# Substitutions in an antibody Fv against an Hpt domain-containing protein

The target, an Hpt domain-containing protein from an uncultured Eubacterium species: MQIKEFYGVIGSDYQKVFARLCSNAIITKFVKAFLQDESYCNFISEYKKGNLEDAFRAVHMFKGLCLNLGFENLSQSSIEITKALRGGKNDVTPQMIEKLTKDYNFVVENIKNIDD

The starting Fv, heavy and light variable domains: VH: EVQLQESGPSLVKPSQTLSLTCSVTGDFIFIFAWSWIRKFPGNKLEYMGYIFDDIVTNYHPSLKSRISITRDTSKNQYYLQLNSVTTEDTATYYCASGFGRVWGAGTTVTVSS VL: DIVLTQSPATLSVTPGDSVSLSCRASQSVGLGLHWYQQKSHESPRLLIKYVKRLASGIPSRFSGSGSGTDFTLSINSVETEDFGMYFCQQSKSLTITFGGGTKLEIK

The site was largely helical. Target Ile26, Phe30, Leu65 and Leu69 offered hydrophobic surface, bordered by Lys29, Asn68 and a loop running from Leu21 to Ser23. Numbering is sequential along each chain, not an antibody scheme.

All structures and binding outcomes here were computed, not measured. Each trial was compared with the parent, the best design up to that point.

## Leucine in place of heavy Val56

Heavy Val56, in CDR-H2, lay against target Lys29 and Phe30. With leucine there, the predicted grip on the target loosened, and the variant could not be placed reliably. Leucine is also hydrophobic but reaches farther, so it may have crowded a spot that suited valine.

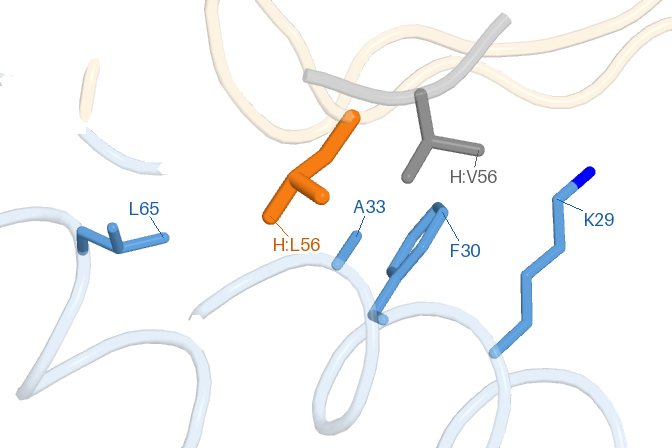
Leucine in place of heavy Val56 near target Lys29, Phe30, Ala33 and Leu65, with the old side chain gray, the new one orange and the target blue. Dashes in these pictures mark polar contacts in a single prediction; some don't hold up in repeat predictions, and the text doesn't count them.

## Glycine in place of heavy Phe30

Heavy Phe30, in CDR-H1, touched target Leu67. The glycine variant was predicted to bind worse than the parent, and its position was uncertain. Removing the ring probably cost a hydrophobic contact and may have made the loop more flexible.

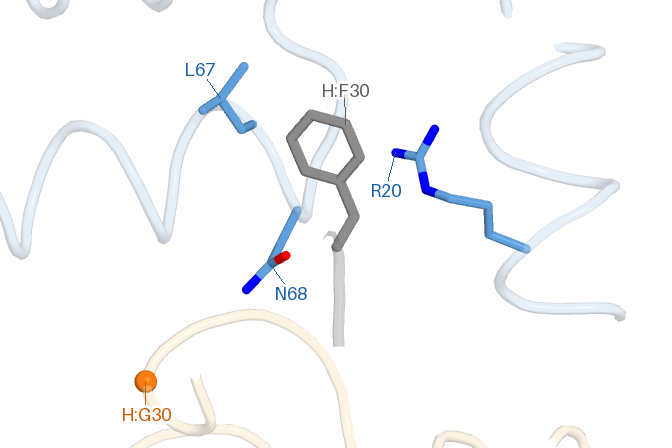
Glycine in place of heavy Phe30, laid onto the parent's pose, with target Arg20, Leu67 and Asn68.

## Tyrosine in place of heavy Phe32

Heavy Phe32, also in CDR-H1, met target Arg20, Leu21 and Asn68. Tyrosine diminished predicted binding and left no dependable model of the complex. It adds only a hydroxyl, which suggests little tolerance here for extra length or polarity.

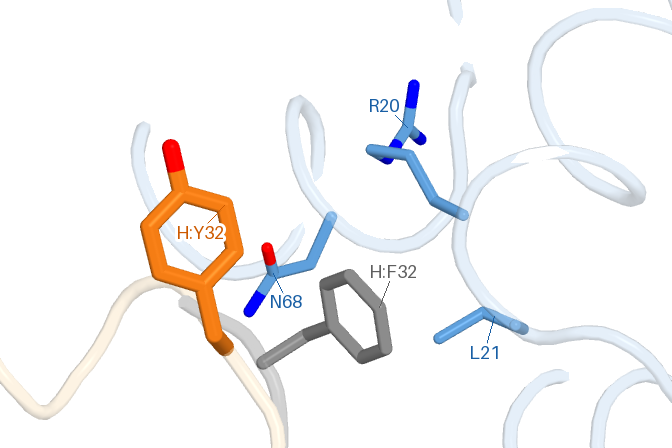
Tyrosine in place of heavy Phe32, with target Arg20, Leu21 and Asn68.

## Tryptophan in place of heavy Arg101

Heavy Arg101, in CDR-H3, had no consistent contact with the target. Tryptophan gave what was likely a poorer binder in the prediction, with no settled orientation. The contacts did not explain this, though a bulky indole could have disturbed the loop.

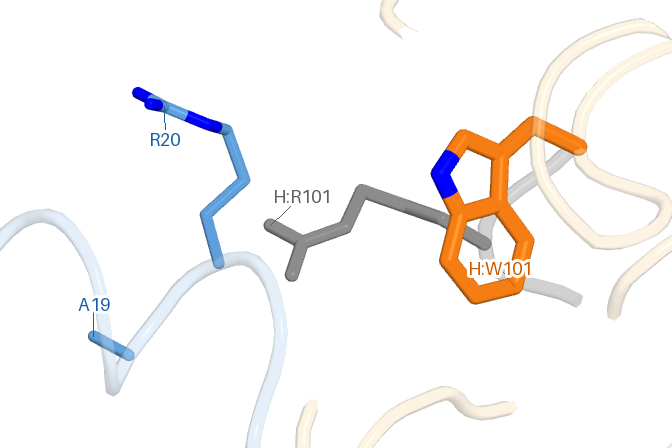
Tryptophan in place of heavy Arg101, with target Ala19 and Arg20.

## Proline in place of heavy Phe52

Heavy Phe52, in CDR-H2, nestled among target Phe30, Leu65, Asn68 and Leu69. The proline variant's computed hold weakened, and its docking was unreliable. Proline both removes the aromatic ring and constrains the backbone, and either could have mattered.

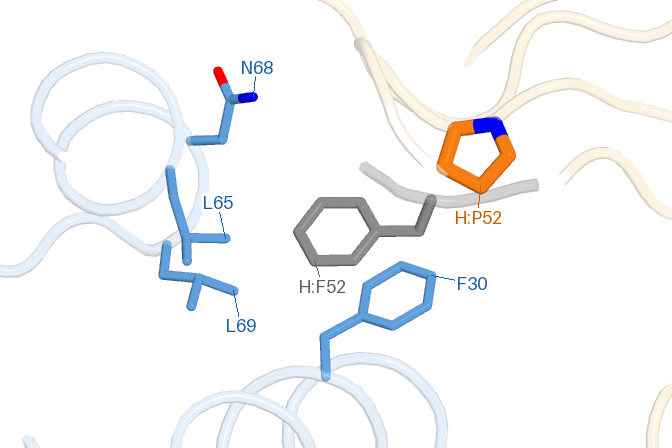
Proline in place of heavy Phe52, with target Phe30, Leu65, Asn68 and Leu69.

## Arginine in place of light Leu94

Light Leu94, in CDR-L3, rested on target Ala25, Ile26 and Lys29. The arginine variant was modelled as a worse binder than the parent and found no clear seat. A long, positive side chain was presumably ill suited to a nonpolar patch beside a lysine.

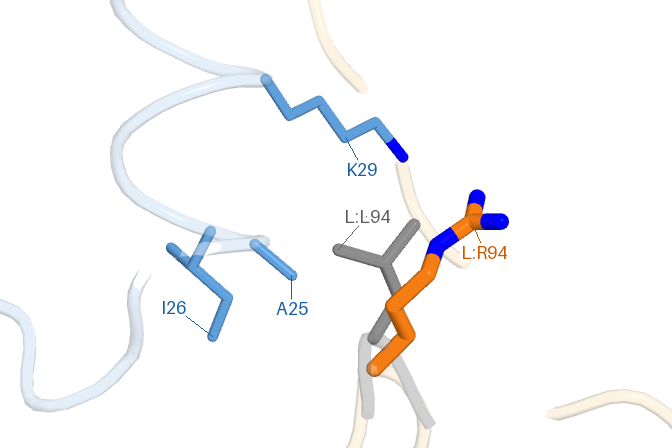
Arginine in place of light Leu94, with target Ala25, Ile26 and Lys29.

## Valine in place of heavy Phe52

This trial put valine where the heavy Phe52 ring met target Phe30, Leu65, Asn68 and Leu69. Predicted binding was reduced, and no trustworthy arrangement emerged. Valine keeps the hydrophobic character but was probably too short to span these residues.

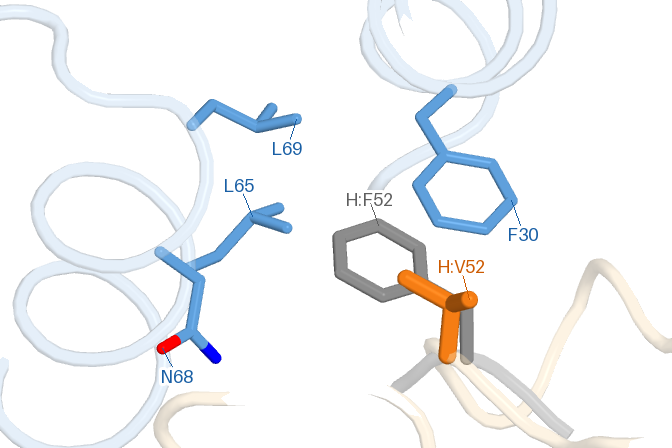
Valine in place of heavy Phe52, laid onto the parent's pose, with target Phe30, Leu65, Asn68 and Leu69.

## Glutamate in place of heavy Tyr50

Heavy Tyr50, in CDR-H2, leaned on target Phe30. With glutamate, the Fv was expected to bind more poorly, and its placement was doubtful. Trading an aromatic partner for a carboxylate likely lost packing while bringing charge against a nonpolar ring.

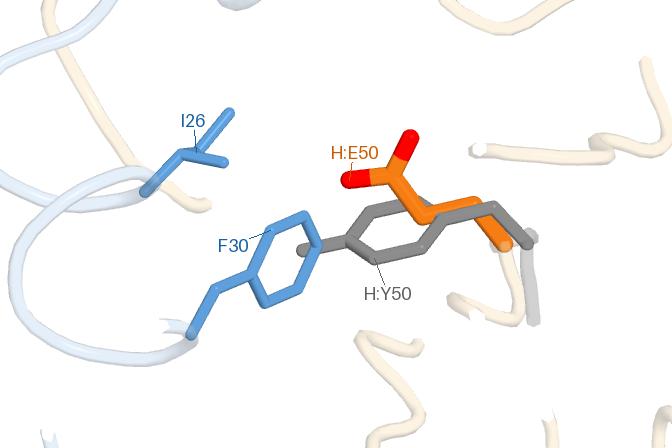
Glutamate in place of heavy Tyr50, with target Ile26 and Phe30.

## Leucine in place of heavy Asp53

Heavy Asp53, in CDR-H2, touched target Leu65. With leucine, the predicted grip neither tightened nor loosened appreciably, so aspartate stayed. Leucine still met target Leu65, but heavy Phe52 lost contact with target Asn68, and heavy Ile55 with target Leu65. Those losses may have offset any benefit of a more hydrophobic side chain.

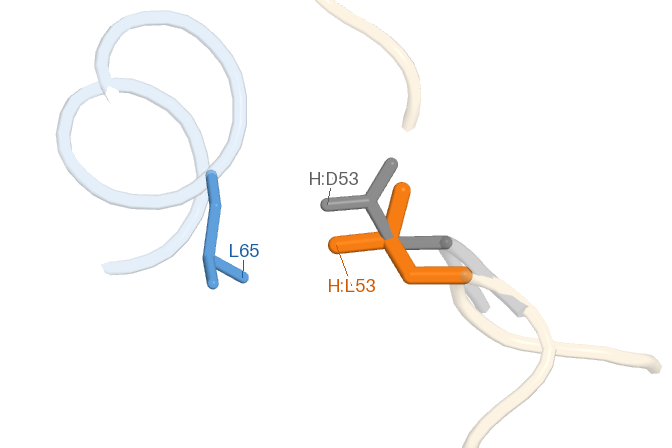
Leucine in place of heavy Asp53, with target Leu65.

## Glycine in place of heavy Arg101

Here glycine replaced heavy Arg101, which had no lasting hold on the target. The variant was predicted to bind about as well as the parent and was not kept. Glycine made no regular contact either. Arginine thus seemed dispensable, and the tryptophan result more likely reflected what was added than what was lost.

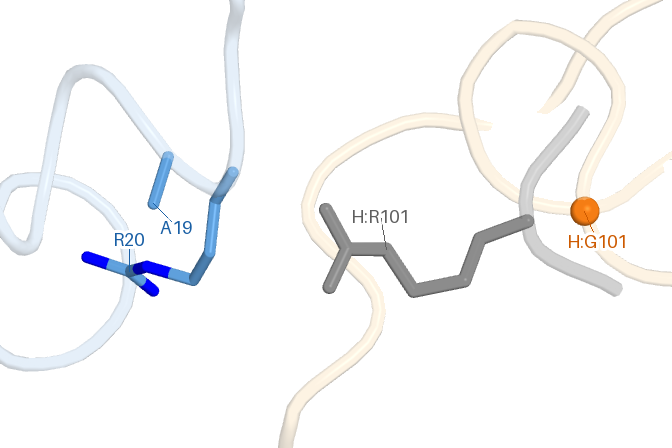
Glycine in place of heavy Arg101, with target Ala19 and Arg20.

## Methionine in place of heavy Phe52

Methionine was tried where heavy Phe52 contacted target Phe30, Leu65, Asn68 and Leu69. It lowered computed binding and left the complex ill defined. Methionine is fairly large and nonpolar, so, taken with proline and valine, this pointed to a need for the flat, rigid ring.

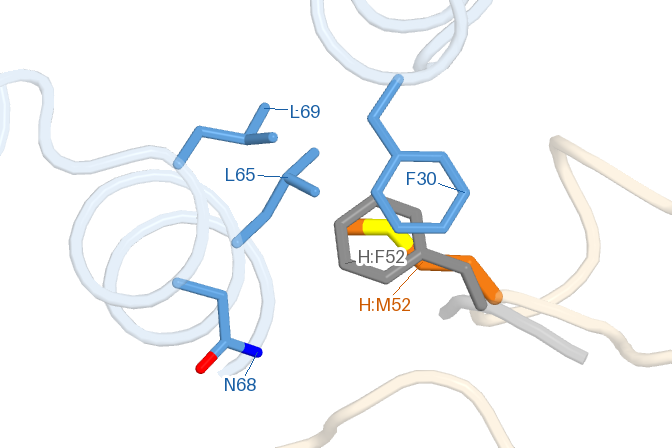
Methionine in place of heavy Phe52, with target Phe30, Leu65, Asn68 and Leu69.

## Glutamine in place of light Leu94

Glutamine replaced the light Leu94 side chain that covered target Ala25, Ile26 and Lys29. The prediction indicated a poorer binder, without a convincing binding mode. Since glutamine is neutral, charge repulsion alone seemed an insufficient explanation for this position's sensitivity.

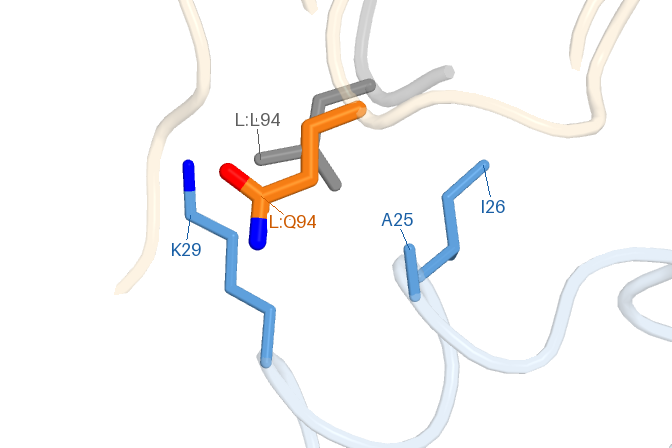
Glutamine in place of light Leu94, with target Ala25, Ile26 and Lys29.

## Histidine in place of heavy Phe99

Heavy Phe99, in CDR-H3, sat against target Ile26 and Phe30. The histidine variant's modelled grip slackened, and where it sat was unclear. Its smaller, more polar ring was probably a poor match for these hydrophobic side chains.

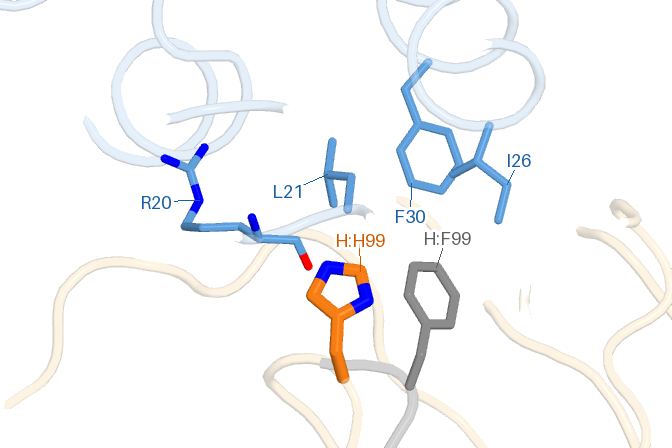
Histidine in place of heavy Phe99, with target Arg20, Leu21, Ile26 and Phe30.

## Methionine in place of light Leu94

This substitution put methionine where light Leu94 met target Ala25, Ile26 and Lys29. The variant was predicted to bind worse than the parent and could not be positioned with assurance. Like arginine and glutamine, methionine is longer and more flexible than leucine, suggesting that compact, branched shape mattered beyond hydrophobicity.

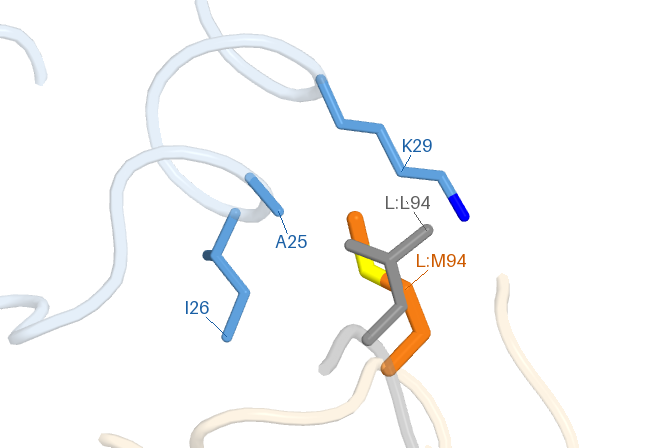
Methionine in place of light Leu94, with target Ala25, Ile26 and Lys29.

## Tyrosine in place of heavy Asp53

Tyrosine replaced heavy Asp53, whose contact was with target Leu65. Predicted binding was greatly enhanced, and this variant became the parent.

Heavy Tyr53 lay against target Met61 and Leu65 and hydrogen-bonded to target Asn68 and the backbone of Gly64 and Leu65. Elsewhere, heavy Ala33 gained contact with target Phe30, heavy Ile55 with target Gln36, and heavy Phe99 with target Cys22. Since leucine had made little difference, the gain probably came from the ring's reach and its hydroxyl, beyond simply removing a charge.

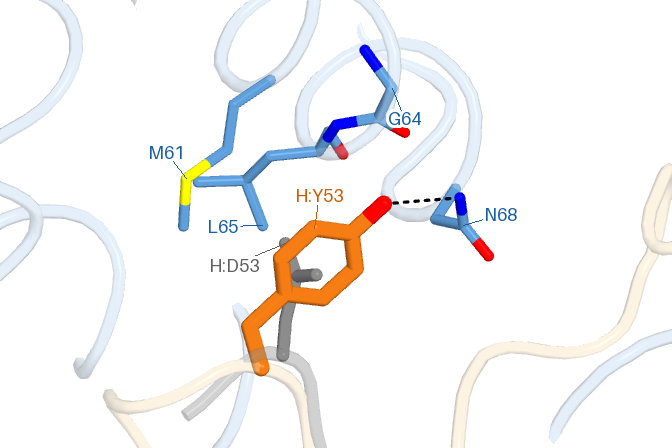
Tyrosine in place of heavy Asp53, with target Met61, Gly64, Leu65 and Asn68.

## Valine in place of heavy Phe32

In the parent carrying heavy Tyr53, heavy Phe32 touched only target Asn68. Valine gave a likely better binder in the prediction and was carried forward. It kept the same contact, so its own partners did not explain the gain. A smaller side chain may have let the surfaces settle together, consistent with the setback from tyrosine, although that was tested in the earlier parent.

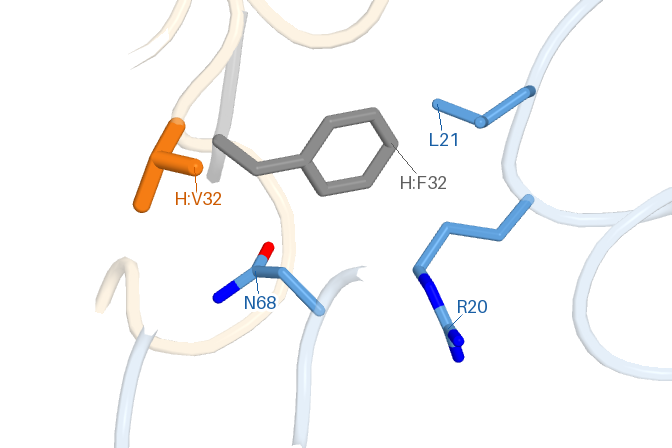
Valine in place of heavy Phe32, with target Arg20, Leu21 and Asn68.

## The resulting design

The best design overall: VH: EVQLQESGPSLVKPSQTLSLTCSVTGDFIFIVAWSWIRKFPGNKLEYMGYIFYDIVTNYHPSLKSRISITRDTSKNQYYLQLNSVTTEDTATYYCASGFGRVWGAGTTVTVSS VL: DIVLTQSPATLSVTPGDSVSLSCRASQSVGLGLHWYQQKSHESPRLLIKYVKRLASGIPSRFSGSGSGTDFTLSINSVETEDFGMYFCQQSKSLTITFGGGTKLEIK

It carried heavy Tyr53 and Val32 and was predicted to bind far better than the start, with a confidently modelled interface. Heavy Tyr53 kept its packing and backbone hydrogen bonds, though not the bond to target Asn68, and heavy Phe30 now lay against target Arg20. Light Lys49, Tyr50 and Ser91 hydrogen-bonded to the target backbone in and around the Leu21 to Ser23 loop.

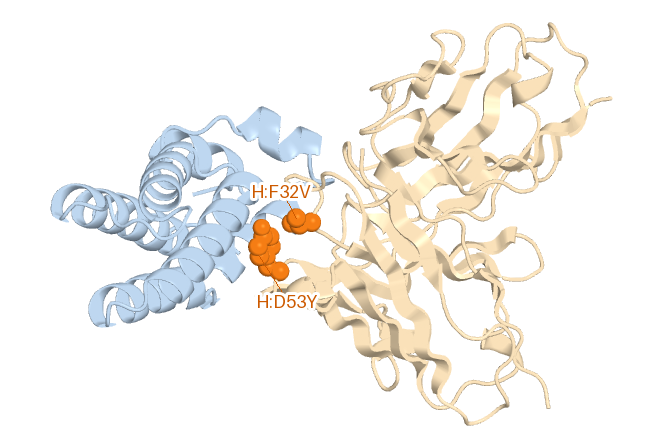
The whole final complex, with the target pale blue, the Fv pale orange and the side chains that differ from the start as orange spheres.

## What this target wants from a binder

The predictions favor aromatic side chains around target Phe30: heavy Tyr50, heavy Phe99, which also covers target Ile26, and heavy Phe52, which reaches target Leu65 and Leu69. At heavy position 53 they favor tyrosine, combining hydrophobic packing with hydrogen bonds to the target's helix backbone.

Compact, branched side chains are preferred at heavy Val32, heavy Val56 and light Leu94. Heavy Phe30 appears worth keeping, though only glycine was compared. The light chain's hydrogen-bonding residues went untested, and heavy Arg101 seems to contribute little.

The predictions argue against removing the central rings, putting polar or charged groups on the hydrophobic patch, lengthening the compact side chains, or placing tryptophan at heavy position 101. Even conservative substitutions weakened modelled binding, so shape appears to matter here alongside chemistry.